Engineer: What is the target?

Analyst: It is a glutaredoxin domain-containing protein from Dictyostelia, possibly just one domain of it. The site is a surface of helices and loops, and the binder is a nanobody.

Engineer: This is the target sequence: MNRYLFKVGTQTTSFLLRSNNQVFRSFSTEKKSILETIDQQVKGNPLVLYMKGTPSAPQCGFSNTVVRILEAEGVGKYESHNVLENDELRDGIKKYGEWPTIPQVYIKGELVGGADIMLNLYKSGELSKMLQDAGIIKN

The nanobody starts as: QVQLVESGGGLVQPRGSLRLSCAASGFTFSRWDMSWYRQAPGKEREMVSTISPSGILTNYSDSVKGRFTISRDNAKNTVYLHMNSLKPEDTAVYYCNADNDEDGPWGQGTQVTVSS

Folding the sequences together gives this model.
Amino acid sequence: MNRYLFKVGTQTTSFLLRSNNQVFRSFSTEKKSILETIDQQVKGNPLVLYMKGTPSAPQCGFSNTVVRILEAEGVGKYESHNVLENDELRDGIKKYGEWPTIPQVYIKGELVGGADIMLNLYKSGELSKMLQDAGIIKN
Amino acid sequence: QVQLVESGGGLVQPRGSLRLSCAASGFTFSRWDMSWYRQAPGKEREMVSTISPSGILTNYSDSVKGRFTISRDNAKNTVYLHMNSLKPEDTAVYYCNADNDEDGPWGQGTQVTVSS
Repeated sequence: MNRYLFKVGTQTTSFLLRSNNQVFRSFSTEKKSILETIDQQVKGNPLVLYMKGTPSAPQCGFSNTVVRILEAEGVGKYESHNVLENDELRDGIKKYGEWPTIPQVYIKGELVGGADIMLNLYKSGELSKMLQDAGIIKN
Repeated sequence: QVQLVESGGGLVQPRGSLRLSCAASGFTFSRWDMSWYRQAPGKEREMVSTISPSGILTNYSDSVKGRFTISRDNAKNTVYLHMNSLKPEDTAVYYCNADNDEDGPWGQGTQVTVSS
């Protein structure tokens, strides 16, 4: 199991422990960080969109642009997460992707980009190829 | 830290024009959405316009569409709002913002007053 507790200053309370009990201090319930949660989401789904709002009700023009691009490419159902409902997620996705803006699109576990990059890939035809190669749409 | 300094406001006659500027520092400007908000007396702060990091995507509120133009100069870390055909209803303090984040940070803003 991966340990994602080590952000800056990772440490814990292992009190201890050496209390003799290194094994016991390891028994504390493993805390799932927001970064671990995001990692599981992007790696567990072929396409993940982090956006403001939902695909049926986007709350930002840039998020809406990405939704419409995915529609135009023929993408069916996909995993999406509304960052406006969860501040920890909103901040966490910026750290996870090392990219400061929303929306963010992940394909096969890798950040593809936000609205600017998605639009450019769409216009060039490269997005269709990426989606086909990932098995998200048919040739 | 993050610093946003708005300027270019003033008193202007109806149907007049103004150009607002926002100088930014403390973050990698070219990687961030930039937005203009405004707050009139007694009203909540509202989004006016947003521009993507590269500048190729823009959005406007319905109330300013066709009259205002947002632009940015990533070499100068500056975002602009060109306001044309100004109306008394445009009277407000104008703020810029990174990431279109209503929680801030916010600067002092720049006052735009369109005389009646």

How are changes judged?

Analyst: Every structure and outcome here is computed, with nothing measured. Each candidate is compared with the baseline, the best design so far. Numbering runs sequentially along each chain and follows no antibody scheme.

Engineer: What does Asn100Asp in the binder's CDR3 do?

Analyst: It is level with the baseline by the score. The starting nanobody has no reliable predicted placement on the target, and adding this negative charge does not give it one. The start remains the baseline.

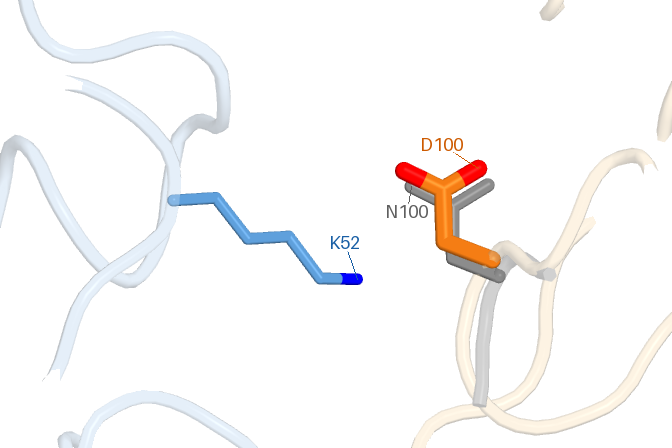
Asn100Asp is shown near the target's Lys52, with the old side chain gray, the new one orange and target residues blue. Dashes in these pictures mark polar contacts in a single prediction; only those that persist from model to model count as bonds in the text.

Engineer: And Arg31Tyr, in CDR1?

Analyst: Predicted binding is essentially unchanged. The tyrosine lies against the target's Trp99 and Pro100, plausible partners for an aromatic ring, but that brings no overall advantage and the change is dropped.

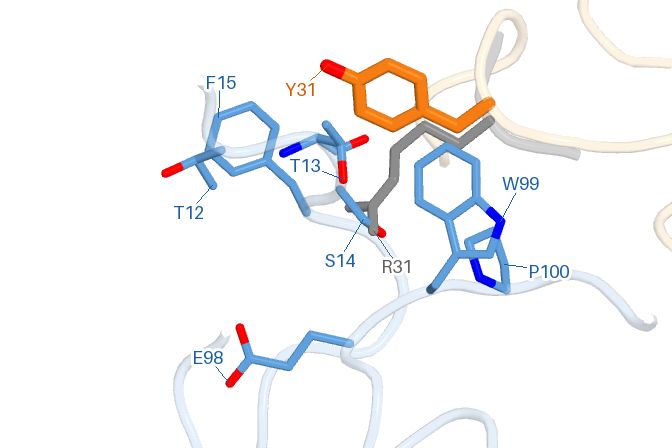
Arg31Tyr is shown with the target's Phe15, Glu98, Trp99 and Pro100.

Engineer: What about Asp33Phe, also in CDR1?

Analyst: That candidate is inferior by the score. A small acid becomes a large hydrophobic ring, but neither version docks convincingly, so contacts cannot explain the decline.

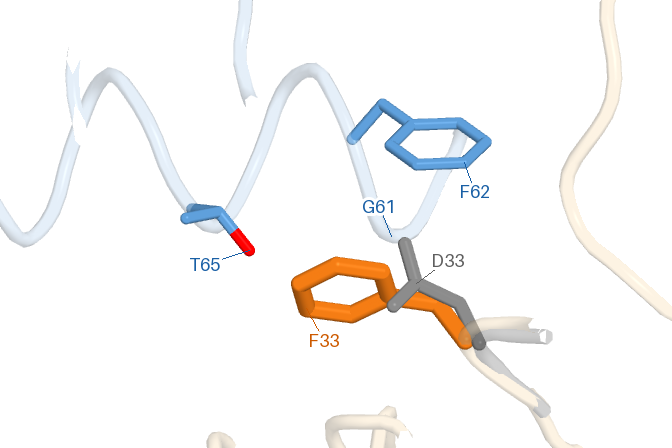
Asp33Phe is shown near the target's Gly61, Phe62 and Thr65, with the old binder laid onto the new pose.

Engineer: How does Arg31Met fare?

Analyst: It is predicted to impair binding. Methionine keeps a long, flexible side chain and removes the charge. The placement stays uncertain, so I cannot point to a lost interaction.

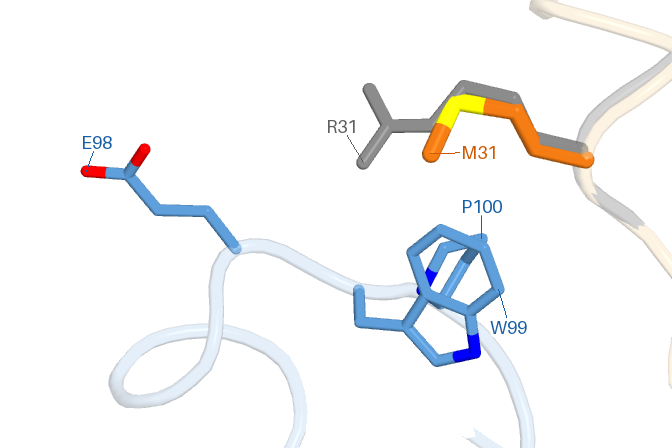
Arg31Met is shown with the target's Glu98, Trp99 and Pro100.

Engineer: What happens with Ile51Tyr in CDR2?

Analyst: By the score, it is inferior. This position usually faces into a nanobody's core, where tyrosine might fit poorly, but there is no trustworthy complex to support an explanation.

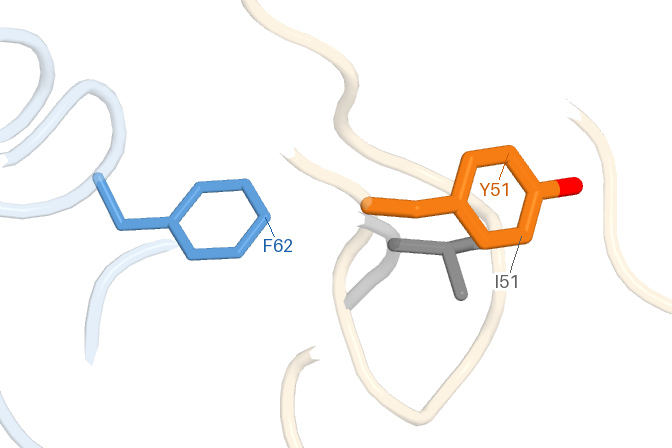
Ile51Tyr is shown with the target's Phe62.

Engineer: And Ser54Asn, further along that loop?

Analyst: The prediction is impaired binding. Asparagine is a larger hydrogen-bonding residue than serine, but with the docking still unresolved, the cause is unclear.

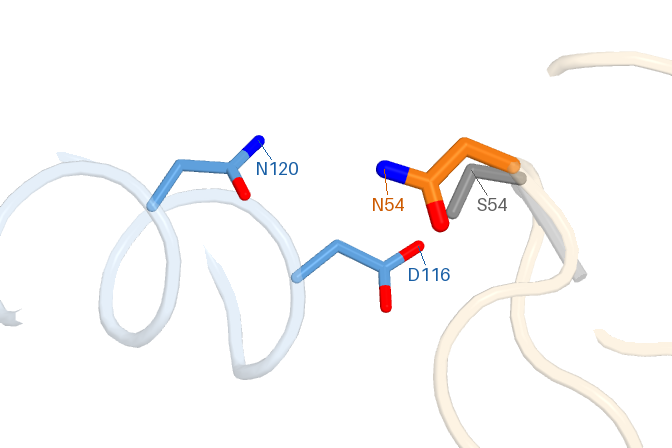
Ser54Asn is shown with the target's Asp116 and Asn120.

Engineer: What about Leu57Tyr in CDR2 together with Asp99Phe in CDR3?

Analyst: The pair is inferior by the score. Two added aromatic rings yield no dependable pose, and their effects cannot be separated. The baseline is still the starting sequence.

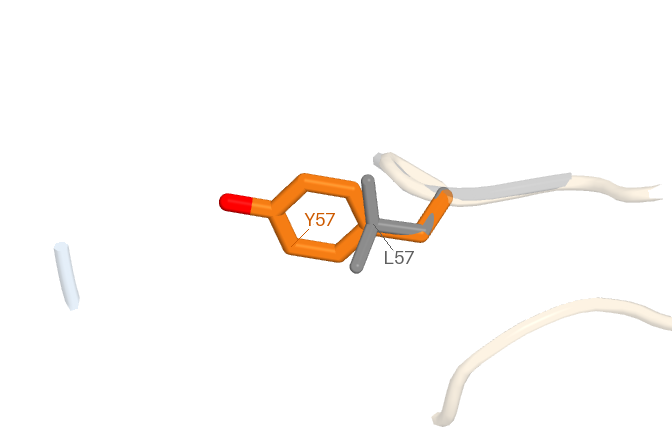
Leu57Tyr is shown with the old binder laid onto the new pose and no target residue close enough to draw.

Engineer: What about Thr50Glu in CDR2 together with Asp99Glu in CDR3?

Analyst: This pair is predicted to improve binding greatly, and a defined complex emerges. The binder's Glu50 hydrogen-bonds to the backbone of the target's Gly61 and rests against its Phe62. The binder's Glu99 forms salt bridges with the target's Lys52, Arg90 and Lys94, lies along Lys94, and hydrogen-bonds through its backbone to Lys52 and Arg90.

Engineer: Position 99 is already acidic at the start. Why might glutamate differ?

Analyst: It is one methylene longer than aspartate, which may let its charge reach all three basic groups. That is an inference, and neither change is tested alone, so they share the credit. Both enter the new baseline.

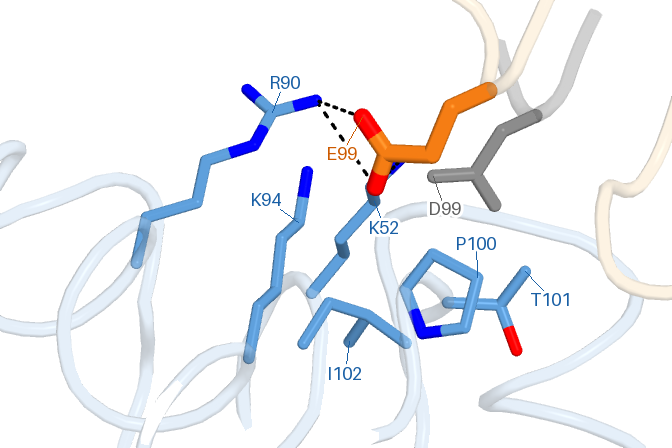
Asp99Glu is shown with the target's Lys52, Arg90 and Lys94.

Engineer: From there, what does Ser52Tyr in CDR2 do?

Analyst: It is far inferior by the score. The binder's Ser52 sits against the target's Phe62 and hydrogen-bonds to its Asp116. Tyrosine touches both but loses the bond, and the pose shifts. The binder's Ser54 also loses its bonds to Asp116, and its Arg31 loses one to the backbone of the target's Glu98.

New contacts form, including a salt bridge from the binder's Asp101 to the target's Arg90, without making up the loss. The ring is probably too bulky for this spot.

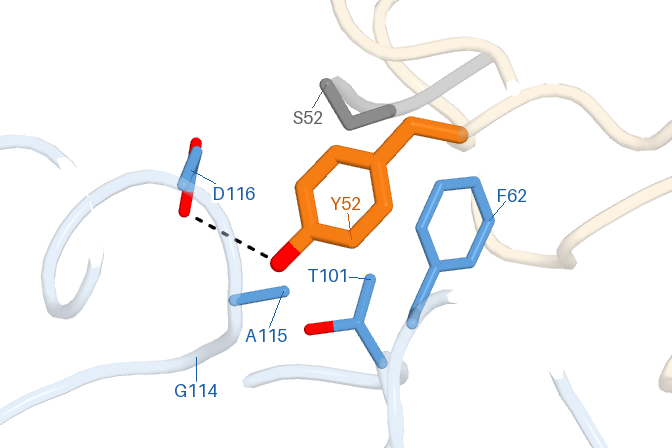
Ser52Tyr is shown with the target's Phe62, Thr101, Ala115 and Asp116.

Engineer: And its neighbor, Pro53Thr?

Analyst: Binding is predicted to be impaired. Proline only grazes the target's Thr101 and Asp116, whereas threonine hydrogen-bonds to Asp116 through both backbone and side chain. The binder's Asp33 also gains contact with Thr101, but its Glu99 loses the backbone bond to the target's Arg90. Proline's rigidity may be worth more than the added bonds, and it stays.

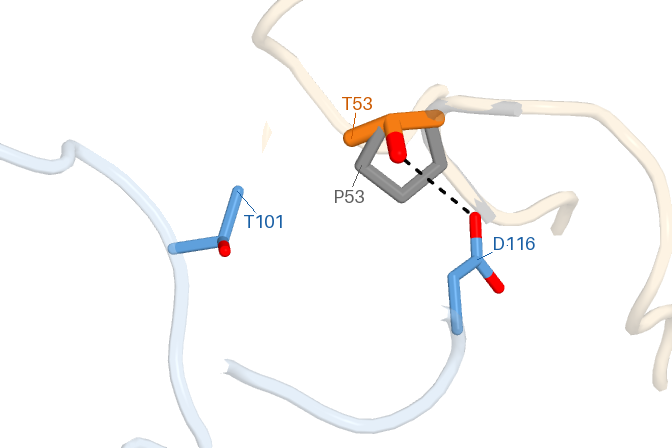
Pro53Thr is shown with the target's Thr101 and Asp116.

Engineer: What comes of combining Arg31Trp with Ser52Asn?

Analyst: The combination is predicted to impair binding severely. In the baseline, the binder's Arg31 bonds to the backbone of the target's Glu98 and leans on its Trp99 and Pro100, while the binder's Ser52 engages Phe62 and Asp116. With both replaced, the nanobody has no reliable placement. Either change, or both, could be responsible.

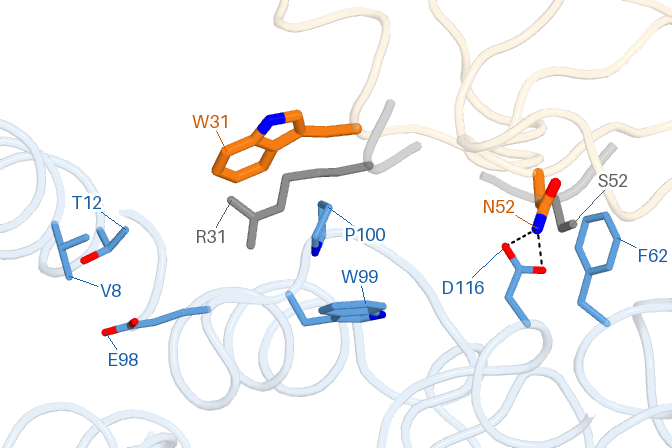
Arg31Trp and Ser52Asn are shown with the target's Phe62, Glu98, Trp99, Pro100 and Asp116.

Engineer: How about Leu57Ile in CDR2?

Analyst: It is superior by the score. Leucine contacts the target's Phe62, Thr65, Ala115 and Leu119, a largely hydrophobic helical patch. Isoleucine keeps all of these except Thr65, so added contact does not explain the gain. Branching closer to the backbone may fit the patch better or steady the loop. Ile57 joins the baseline.

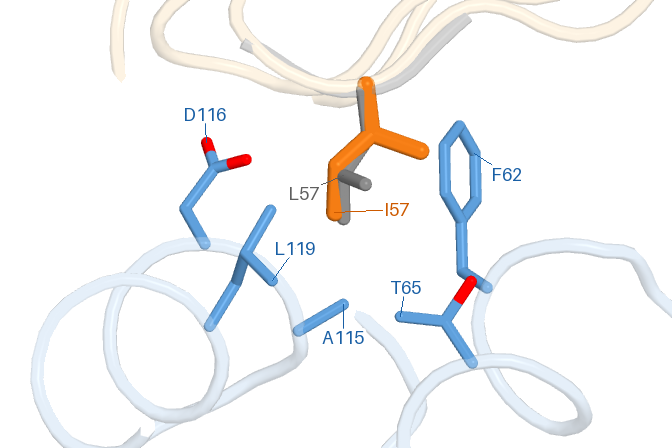
Leu57Ile is shown with the target's Phe62, Thr65, Ala115 and Leu119.

Engineer: What does Asn100Glu do in CDR3?

Analyst: The prediction is a large impairment of binding. The binder's Asn100 only brushes the target's Lys52, Phe62 and Arg90. Glutamate makes a salt bridge with Lys52, but the binder's Glu99 loses its own bridge to that lysine and its backbone bonds to Lys52 and Arg90. The binder's Asp33 gains contact with the target's Thr101, which does not compensate.

The two glutamates seem to compete for one lysine. Aspartate here makes no difference earlier, but that candidate has no settled interface to disturb.

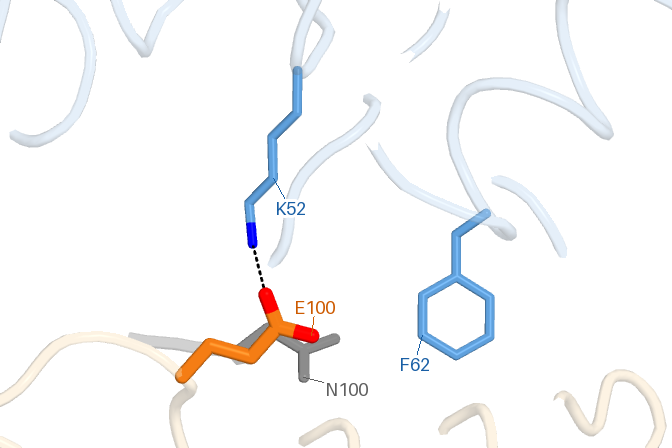
Asn100Glu is shown with the target's Lys52 and Phe62.

Engineer: And Asn59Asp, at the end of CDR2?

Analyst: This one is inferior by the score. Asparagine skims the target's Gly61 and Phe62. Aspartate sits more firmly on Gly61, and the binder's Asn100 gains a backbone bond to the target's Arg90. Those contacts do not explain the decline, though a negative charge without a basic partner may be costly.

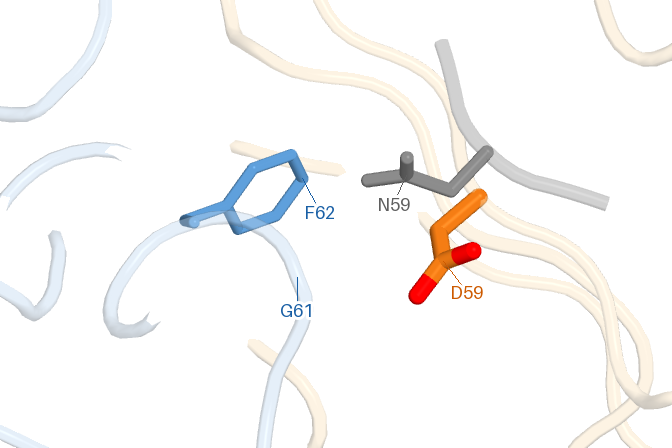
Asn59Asp is shown with the target's Gly61 and Phe62.

Engineer: What about Trp32Ile in CDR1?

Analyst: It is predicted to improve binding. Both side chains rest on the target's Pro100, and the binder's Arg31 gives up its contact with the target's Trp99. No new contact accounts for the gain, but isoleucine may cover the proline well enough with less bulk to accommodate. The baseline now carries Ile32.

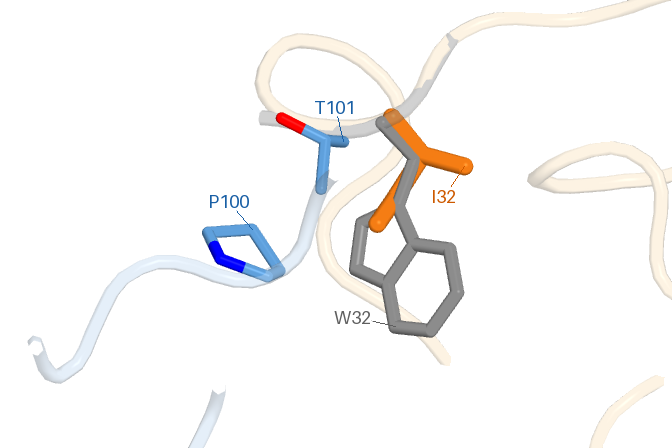
Trp32Ile is shown with the target's Pro100 and Thr101.

Engineer: How does Gly55Asn in CDR2 compare?

Analyst: The score rates it about equal to the baseline. Either residue makes only glancing contact with the target's Asp116, so this position seems peripheral. Glycine is kept.

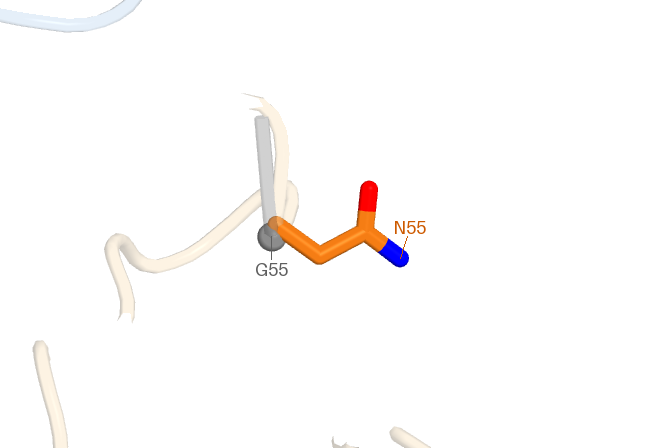
Gly55Asn is shown with no target residue close enough to draw.

Engineer: What does Arg31Tyr do on this baseline?

Analyst: Here it is predicted to impair binding. Arginine bonds to the backbone of the target's Glu98 and lies against its Pro100. Tyrosine loses the bond and only grazes the target's Pro100 and Thr101. The same change is neutral on the starting sequence, presumably because arginine has no established contact to lose there.

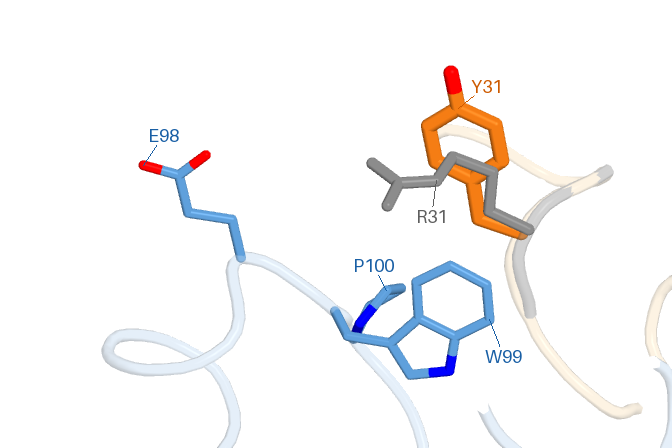
Arg31Tyr is shown with the target's Glu98, Trp99 and Pro100.

Engineer: And Ile32Val in CDR1 with Asn100Tyr in CDR3?

Analyst: Together they are far inferior by the score. The shorter valine loses the target's Pro100 and hardly reaches its Thr101. Tyrosine turns asparagine's light contacts into packing against the target's Phe62 and a backbone bond to its Arg90.

However, the binder's Glu99 loses the same bridge and backbone bonds as with Asn100Glu. That suggests a larger residue at position 100 disturbs its neighbor, although valine may share the blame. Neither change is kept.

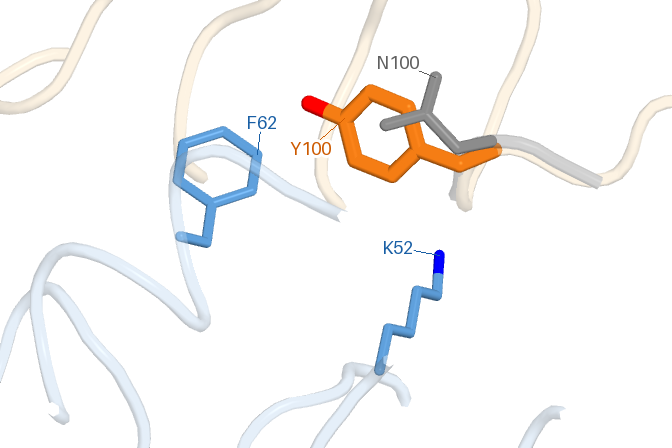
Asn100Tyr is shown with the target's Lys52 and Phe62.

Engineer: Which design is best overall?

Analyst: The one with Trp32Ile, Thr50Glu, Leu57Ile and Asp99Glu. It is far superior to the start by the score, and its interface is predicted with confidence.

Its sequence is: QVQLVESGGGLVQPRGSLRLSCAASGFTFSRIDMSWYRQAPGKEREMVSEISPSGIITNYSDSVKGRFTISRDNAKNTVYLHMNSLKPEDTAVYYCNAENDEDGPWGQGTQVTVSS

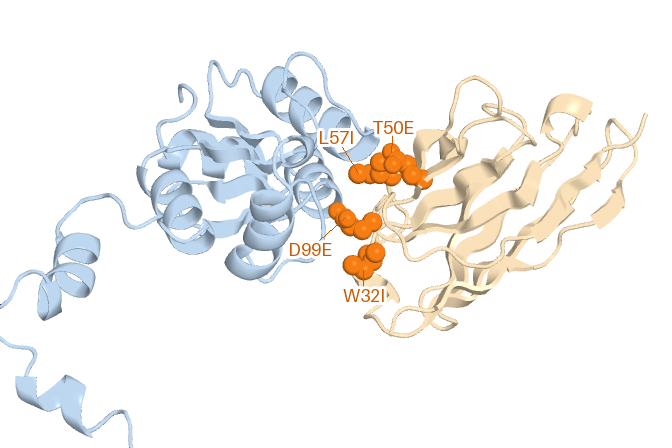
The whole final complex is shown with the target pale blue, the binder pale orange and side chains that differ from the start as orange spheres.

Engineer: So what does this target want from a binder?

Analyst: The predictions favor a long acidic side chain at binder position 99, facing the target's Lys52, Arg90 and Lys94. It comes paired with the binder's Glu50, which bonds to the target's Gly61 backbone.

In CDR2, they favor small hydroxyl side chains at positions 52 and 54 for the target's Asp116, with proline between them. The binder's Ile56 and Ile57 supply aliphatic cover for the target's Leu119, with Ile57 also reaching Ala115 and Phe62. The binder's Asp33, Glu50 and Ser52 gather around that same phenylalanine. In CDR1, arginine at 31 is favored for its bond to the target's Glu98 backbone, and isoleucine at 32 for contact with its Pro100.

The predictions argue against bulk at binder position 52, replacing Arg31, adding an acid at 59 or enlarging Asn100. Above all, they disfavor new contacts that come at the expense of the bonds made by the binder's Glu99 and its two CDR2 serines.